The binder covers a surface of MORN repeat-containing protein 2 (isoform X4, from Eumetazoa) made of strands rich in aromatic side chains and the loops that join them. It is a nanobody, with binding loops CDR1, CDR2 and CDR3. All structures and outcomes here are computed predictions, unverified by measurement.

Target sequence: MLPAMAGHDVFKVSFVFPNKDKYDGECTRTPDGVLERNGNGVHTTPNGITYKGNWKNDKMNGLGRLEHPSGAVYEGEFKDNMFHGTGTYTFPNGAKYIGNFNENKRPGTQTFLH

Starting binder: QVQLVETGGGLVQAGGSLRLSCAASGNLSRFYLAGWYRQAPGKQRELVAAILPNGATDYADSVQGRFTISRDNAKNAVYLQMNSLTPEDTAVYFCNAQSFLLYSTGSDNQYWGQGTQVTVSS

Modelled complex:
């Protein structure tokens, strides 16, 4: 009898979180019985934030689209819940940034200081 | 919980400058967007300036060239330098931060400060 391995038994769910977020998509079960988002799925919040795309071990990872009701949108690559690689960000006023969101340019605002 | 506190507002003569600061009680590096909005009496709140984690910025047309947004990770802060102010810049200015995280214990995905008044006299 082998323990289940992460990602080995992928299955689809429709799930409502305690905070009323919803997930409709692929999951796996950890060895201790906890569901993790893993694969393709859609996550929505009660206030209208939507992510549609890939998940790995309960984190946004791979290609996806994150929308905010303000009109802000990111579409592109994610790694461990972070914008990553190539993507397009649409600001709430409609202006767009198209480019790289590499980890070495992540939050900190000081992309290779001075 | 993250709290955002704005400072630096006040009364200034037209043509003058002010620097707004937004201090966060939590690590701002976890937010994909930080920015400033403003709301004049009787008007809707509007985006003034925004900054992404990679440093890309966006400005409202009305402030382009006069305002500069920046962030300082060591101080966990976001700033708005406002130059060449006019009476039409008079408003309450709000700091905003938006998180990447979807369902995380005890976390919200958007935070607002309480606002700081900027008044520009002619």
């Amino acid at each position: 009898m082998l323990p289940a391995m992460a990602g080995h038994d992928v299955f689809k769910v429709s799930f409502v979180f305690p905070n009323k977020d919803k997930y409709d998509g692929e999951c796996t079960r950890t060895p201790d019985g906890v569901l993790e988002r893993n694969g393709n799925g859609v996550h929505t919040t009660p206030n209208g934030i939507t992510y549609k795309g890939n998940w790995k071990n309960d984190k946004m990872n791979g290609l996806g689209r994150l929308e905010h009701p303000s009109g802000a949108v990111y579409e592109g690559e994610f790694k461990d819940n972070m914008f990553h690689g190539t993507g397009t960000y649409t600001f709430p006023n409609g202006a767009k940034y198209i480019g790289n969101f590499n980890e070495n340019k992540r939050p900190g605002t000081q992309t290779f200081l001075h | 919980q993250v709290q955002l506190v704005e400072t630096g507002g006040g009364l200034v003569q037209a043509g003058g400058s002010l620097r707004l600061s937004c201090a966060a009680s939590g690590n701002l590096s976890r937010f994909y967007l930080a920015g400033w909005y403003r709301q004049a009496p009787g008007k809707q709140r509007e985006l003034v300036a925004a900054i992404l984690p990679n440093g890309a910025t966006d400005y409202a047309d009305s402030v382009q060239g006069r305002f500069t947004i920046s962030r300082d990770n060591a101080k966990n802060a976001v700033y708005l330098q406002m130059n060449s102010l006019t009476p039409e810049d008079t408003a309450v200015y709000f700091c905003n931060a938006q998180s990447f995280l979807l369902y995380s214990t005890g976390s919200d995905n958007q935070y607002w400060g309480q606002g700081t008044q900027v008044t520009v006299s002619s």

Residues are numbered sequentially along each chain rather than by an antibody scheme, and belong to the binder unless marked as the target's. Each variant is built on and compared with the template, the best design so far.

## Variant 1: P53N

Problem: Can P53N be regarded as beneficial for engaging the target?

Solution: No, it is predicted to be detrimental. P53 in CDR2 rests against target R106, and with asparagine the model cannot place the binder reliably. Proline's rigid ring may help shape the loop in this template.

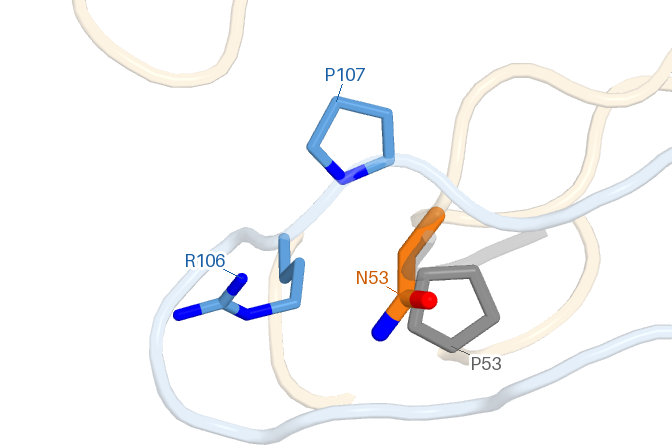
P53N near target R106 and P107, with the old side chain gray, the new one orange and target residues blue. Throughout, dashed lines are the polar contacts of just the one model drawn; the text goes by what most predictions agree on, which may be fewer bonds.

## Variant 2: L33F+L52S+Y103E

Problem: Does L33F+L52S+Y103E make the association less stable?

Solution: Yes, it is predicted to be far less stable, with no dependable binding geometry. L33 (CDR1) and L52 (CDR2) share target Y89 and F91, while Y103 (CDR3) lies against target F17, P18 and N19. Added bulk, lost hydrophobic surface or the new charge could each be responsible.

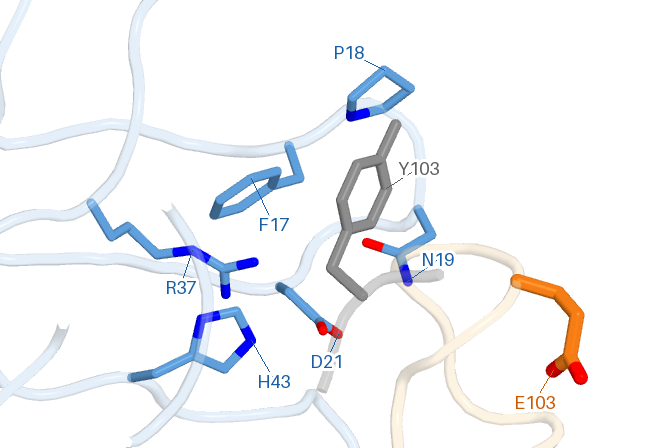
Y103E, with the variant laid onto the template's pose, near target F17, P18, N19 and D21.

## Variant 3: N54G

Problem: Is binding worse or better with N54G?

Solution: Much worse, the model predicts. N54 in CDR2 hydrogen-bonds to target Y97 and the backbone of target N100. Glycine has no side chain to offer and loosens the loop, which may be why the binder's placement becomes uncertain.

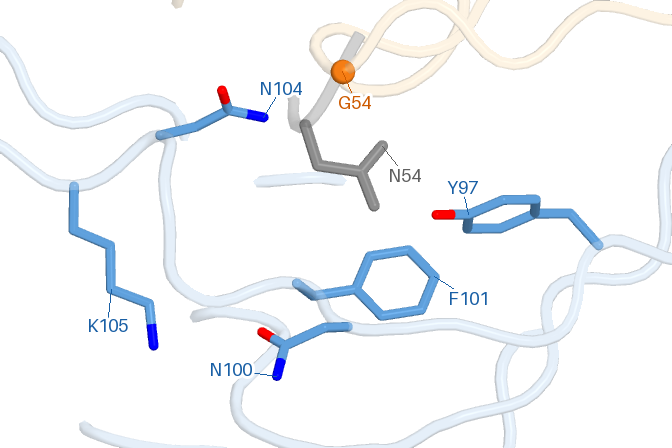
N54G near target Y97, N100 and F101.

## Variant 4: Q110E

Problem: Does Q110E strengthen binding?

Solution: No, predicted binding stays about the same. Q110 in CDR3 only grazes target H68, whereas glutamate sits against it and forms a hydrogen bond. The cost of stripping water from a carboxylate may offset that gain. The template keeps Q110.

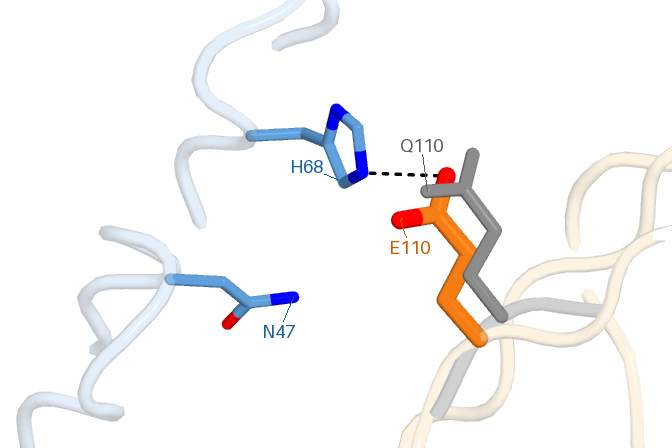
Q110E beside target N47 and H68.

## Variant 5: L33V

Problem: Is L33V beneficial for engaging the target?

Solution: Yes, it is predicted to be beneficial. Leucine touches target Y89 and F91, while the shorter valine keeps only Y89. Nearby, F31 gains contact with target M82 and F83 as Y32 leaves target F83. A smaller hydrophobic residue seems to let CDR1 settle differently. L33V enters the template.

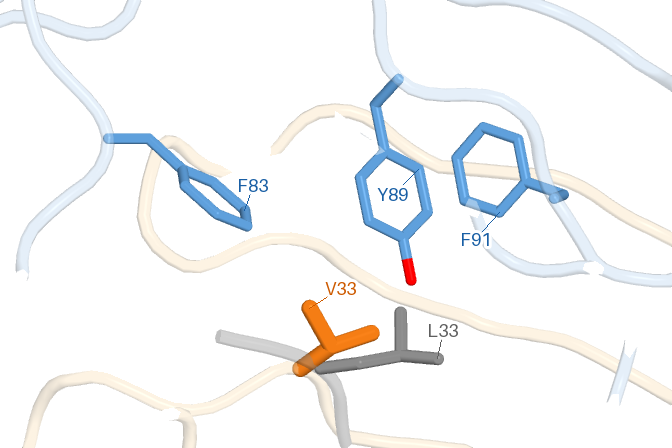
L33V near target F83, Y89 and F91.

## Variant 6: F100L

Problem: Does F100L destabilize the association?

Solution: Yes, the modelled association becomes less stable. F100 in CDR3 spans target L66 and F83, but leucine reaches only F83. F31 also loses target F83, and L52 loses target F101. The broad ring probably fills this hydrophobic patch more fully.

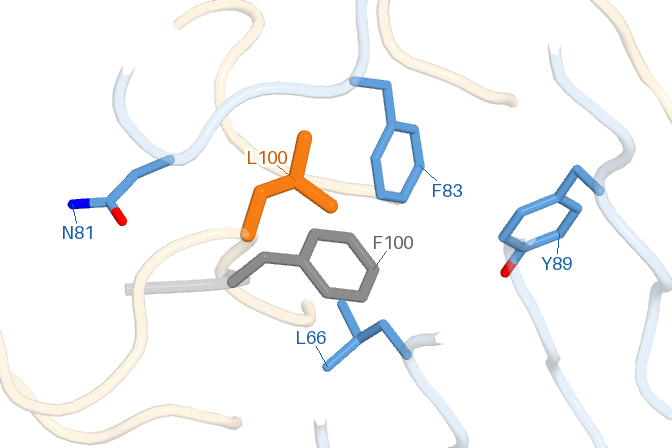
F100L near target L66, N81, F83 and Y89.

## Variant 7: Y32N

Problem: Is binding worse or better with Y32N?

Solution: It is predicted to be much worse. Y32 in CDR1 has no lasting contact in this template. Asparagine reaches target F83, but F31 comes away from target M82 and F83, and L52 from target Y97. Here the new contact apparently fails to compensate.

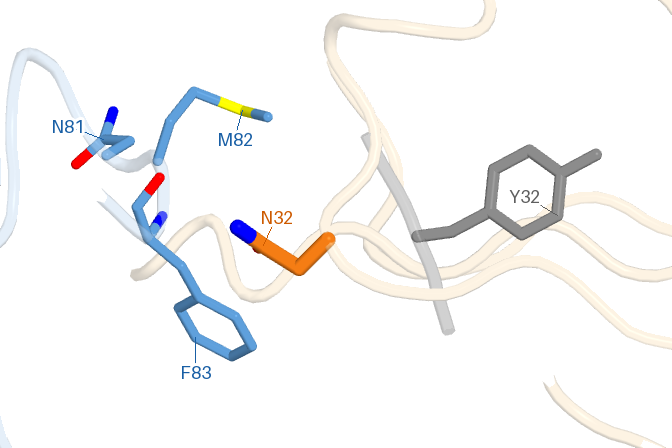
Y32N near target N81, M82 and F83.

## Variant 8: V33S

Problem: Does V33S strengthen binding?

Solution: No, predicted binding gets far weaker. Valine lies against target Y89, and serine leaves the model unsure where the binder sits. A small polar group probably covers that ring poorly, suggesting that position 33 needs to be hydrophobic as well as compact.

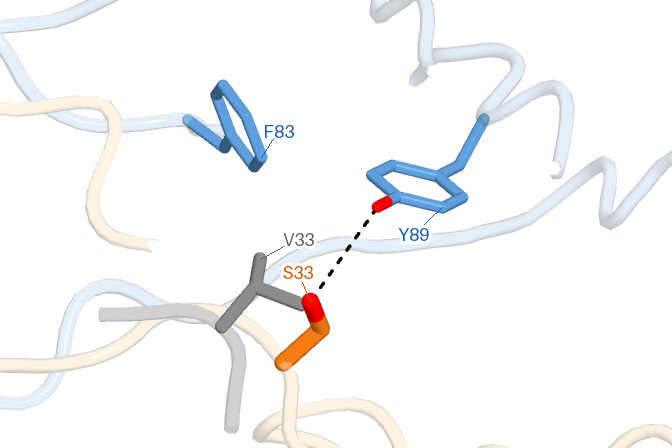
V33S near target F83 and Y89.

## Variant 9: Y59W

Problem: Can Y59W be regarded as beneficial for engagement?

Solution: No, it is computed to be detrimental. At the end of CDR2, tyrosine and tryptophan alike only brush target N93, but framework residue L47 loses contact with target P92. The larger ring may disturb its neighbours within the binder.

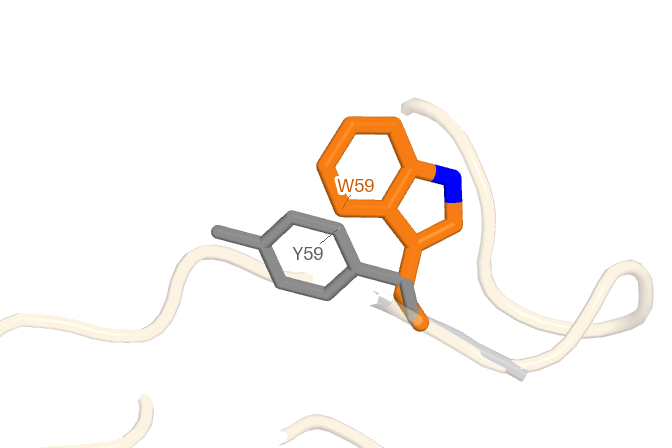
Y59W, with no target residue close enough to be drawn.

## Variant 10: Y59K

Problem: Does Y59K make the association less stable?

Solution: Yes, predicted stability falls. Lysine skims target N93 just as tyrosine does, so the contacts offer no explanation. Since tryptophan also fares worse, tyrosine may help support the binder's own structure.

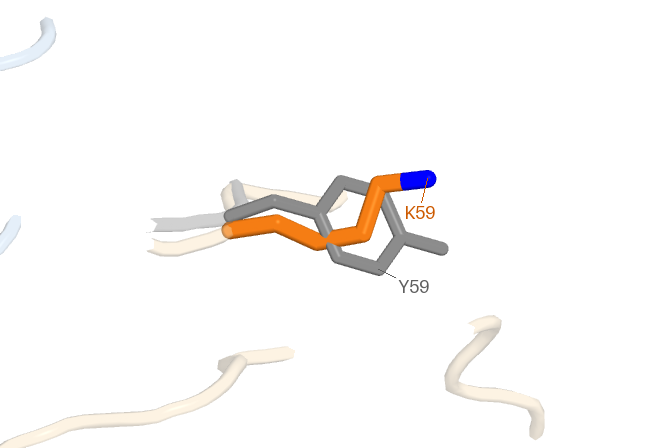
Y59K, with no target residue near enough to appear.

## Variant 11: N109Q

Problem: Is binding worse or better with N109Q?

Solution: Neither; predicted binding is essentially unchanged. Both amides at this CDR3 position lean on target I49, so the extra length seems tolerated, although L52 loses target F101. The template keeps N109.

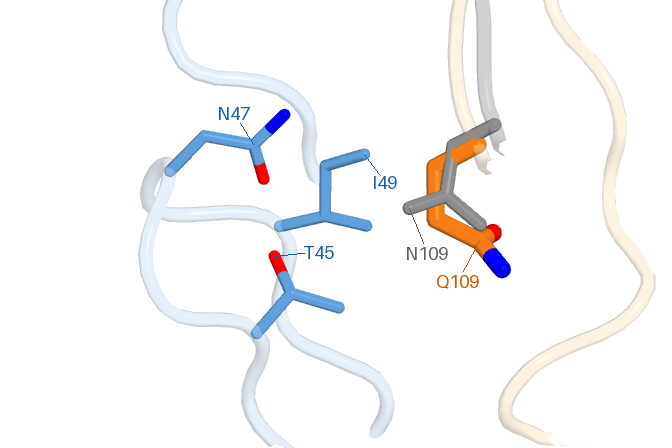
N109Q near target T45, N47 and I49.

## Variant 12: L52I+T57F+Q110T

Problem: Does L52I+T57F+Q110T strengthen binding?

Solution: No, binding is expected to be far weaker, and no reliable arrangement emerges. L52 nestles among target Y89, F91, Y97 and F101, whereas T57 (CDR2) and Q110 make only glancing contact. Isoleucine branches closer to the backbone and may fit that cluster badly, but the other mutations could also be to blame.

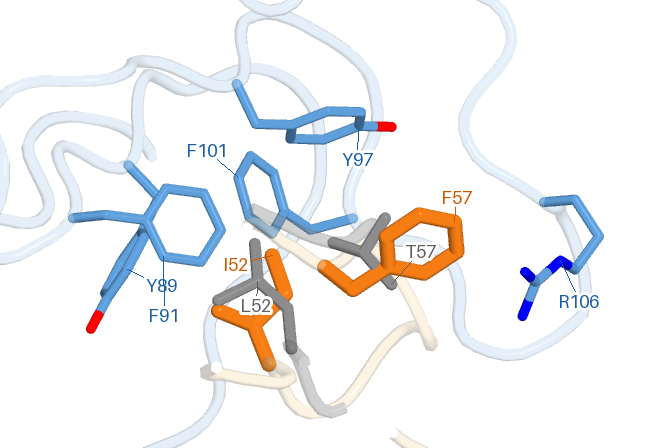
L52I and T57F near target Y89, F91, Y97 and F101.

## Variant 13: L101N

Problem: Is L101N beneficial for engaging the target?

Solution: No, it is predicted to be inconsequential. L101 in CDR3 rests against target N81, and asparagine hydrogen-bonds to it instead. The two interactions appear roughly equivalent. The template keeps L101.

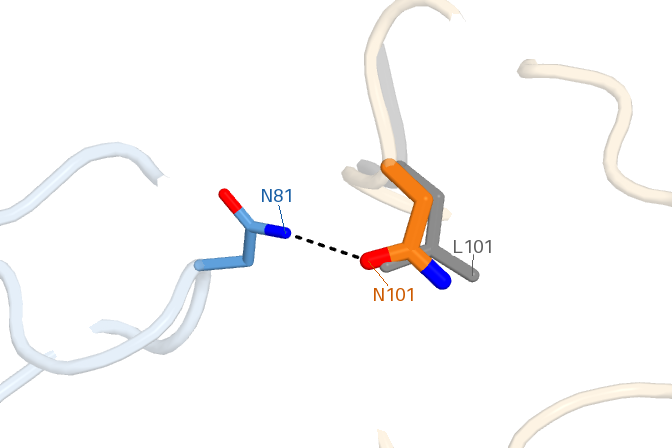
L101N beside target N81.

## Variant 14: L52V+N54F+F100H

Problem: Does L52V+N54F+F100H destabilize the association?

Solution: Yes, greatly, according to the model, which finds no trustworthy placement. Valine shortens the reach into the target's aromatic cluster, phenylalanine cannot replace N54's side-chain hydrogen bonding, and histidine brings polarity to target L66 and F83. Their separate effects cannot be told apart.

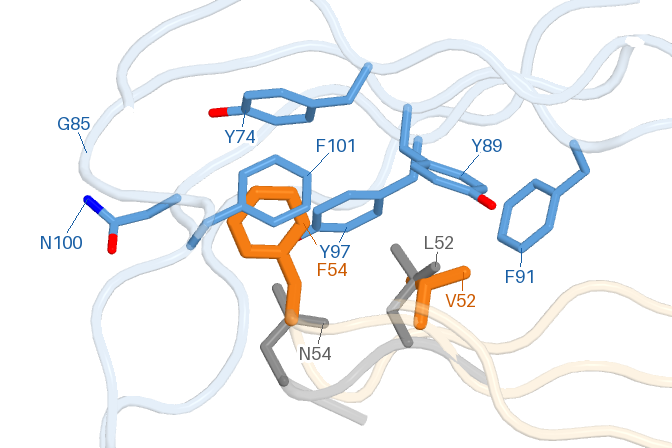
N54F and L52V, with the variant laid onto the template's pose, near target Y89, F91, Y97, N100 and F101.

## Variant 15: F31Y

Problem: Is binding worse or better with F31Y?

Solution: Worse, by prediction. F31 in CDR1 lies against target M82 and F83, whereas tyrosine retains only a faint touch on M82. Its hydroxyl may be awkward to accommodate beside these nonpolar side chains.

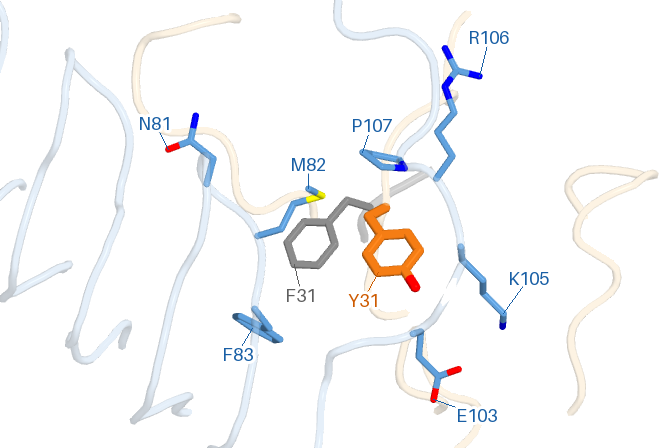
F31Y near target N81, M82 and F83.

## Variant 16: Y32N+P53N+Q110E

Problem: Does Y32N+P53N+Q110E strengthen binding?

Solution: Yes, it is predicted to strengthen binding, and all three mutations enter the template. Y32 and P53 have no persistent contacts beforehand. N32 now hydrogen-bonds to the backbone of target N81 and F83, N53 to that of target F83, and both touch target M82. E110 again bonds to target H68.

Elsewhere, V33 gains target F83, N54 gains target F101 and F100 gains target I49. The F31 and L52 contacts lost with Y32N alone are lost here too.

None of these mutations helps singly, although P53N and Q110E are tested alone only before L33V. The two asparagines may cooperate in gripping the target loop's backbone, but no single mutation can take the credit.

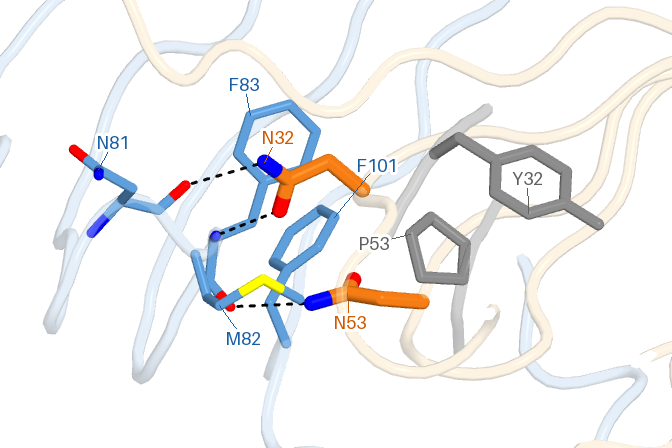
Y32N and P53N near target N81, M82, F83 and F101.

## Variant 17: D58N

Problem: Can D58N be regarded as beneficial for engagement?

Solution: Yes, it is predicted to be beneficial. Both residues at this CDR2 position touch target F91 and hydrogen-bond to target N93, so the contacts do not explain the gain. A neutral amide may be easier than a charge to bury beside an aromatic ring. D58N enters the template.

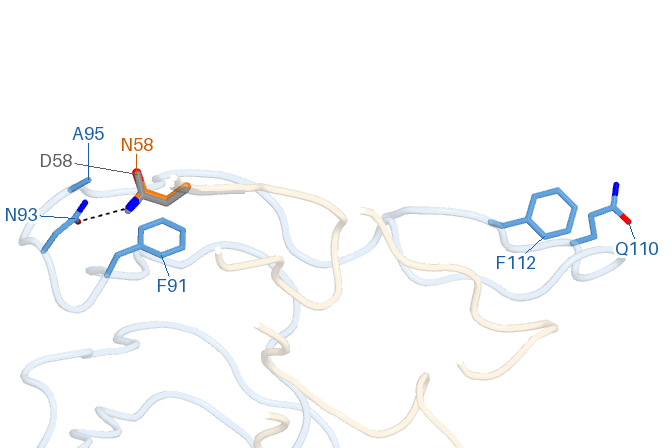
D58N near target F91, N93 and A95.

## Variant 18: N58I

Problem: Does N58I make the association less stable?

Solution: Yes, the computed association becomes far less stable. Isoleucine keeps target F91 and adds target A95 and F112, but forfeits the hydrogen bond to target N93. L102 in CDR3 also loses target M60. Extra nonpolar contact seems a poor exchange for the polar link.

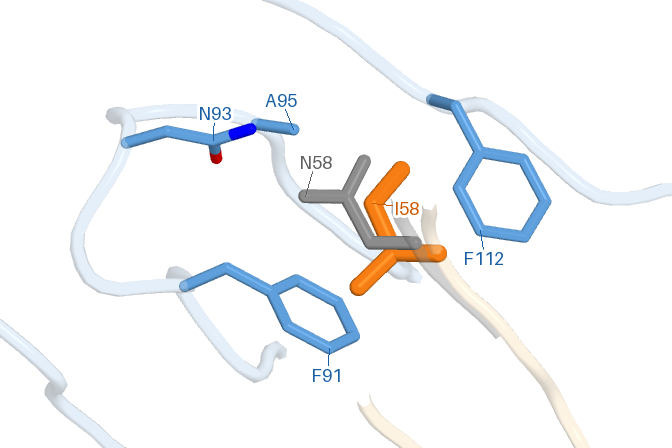
N58I near target F91, N93, A95 and F112.

## What the target wants

The best design is variant 17, carrying Y32N+L33V+P53N+D58N+Q110E. It is predicted to bind far better than the starting nanobody, with a confidently modelled interface.

Final binder: QVQLVETGGGLVQAGGSLRLSCAASGNLSRFNVAGWYRQAPGKQRELVAAILNNGATNYADSVQGRFTISRDNAKNAVYLQMNSLTPEDTAVYFCNAQSFLLYSTGSDNEYWGQGTQVTVSS

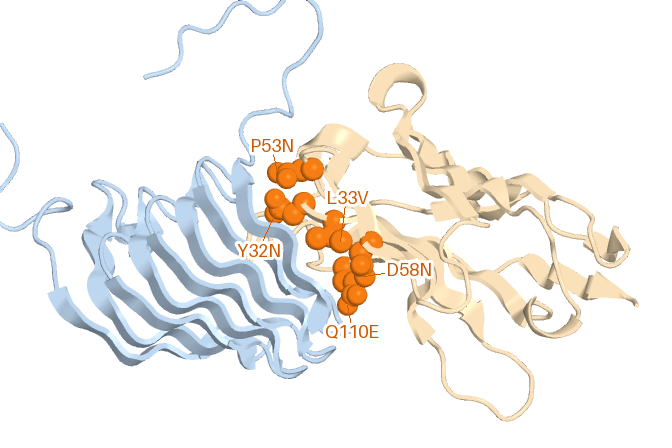
The whole final complex, with the target pale blue, the binder pale orange and side chains that differ from the start as orange spheres.

The predictions favor well-fitted hydrophobic side chains over the target's aromatic surface: compact valine at 33 against target F83 and Y89, and phenylalanine at 100 over target I49, L66, H68 and F83. L52 meets target Y89, F91 and F101, and Y103 covers target F17, P18 and N19, though neither is mutated alone. L102, never varied, contacts target H43, Y51, W55 and M60, and its backbone bonds to target R37.

Around this core, the predictions favor neutral hydrogen-bonding side chains: N54 for target Y97 and the N100 backbone, N58 for target N93, and N32 with N53 for the backbone of the target's N81–F83 loop. That pair appears beneficial when introduced together, alongside E110 facing target H68. Positions 101, 109 and 110 tolerate the single mutations tried.

The predictions argue against serine at 33, glycine at 54, isoleucine at 58, leucine at 100, tyrosine at 31 and tryptophan or lysine at 59, and against introducing N32 or N53 alone.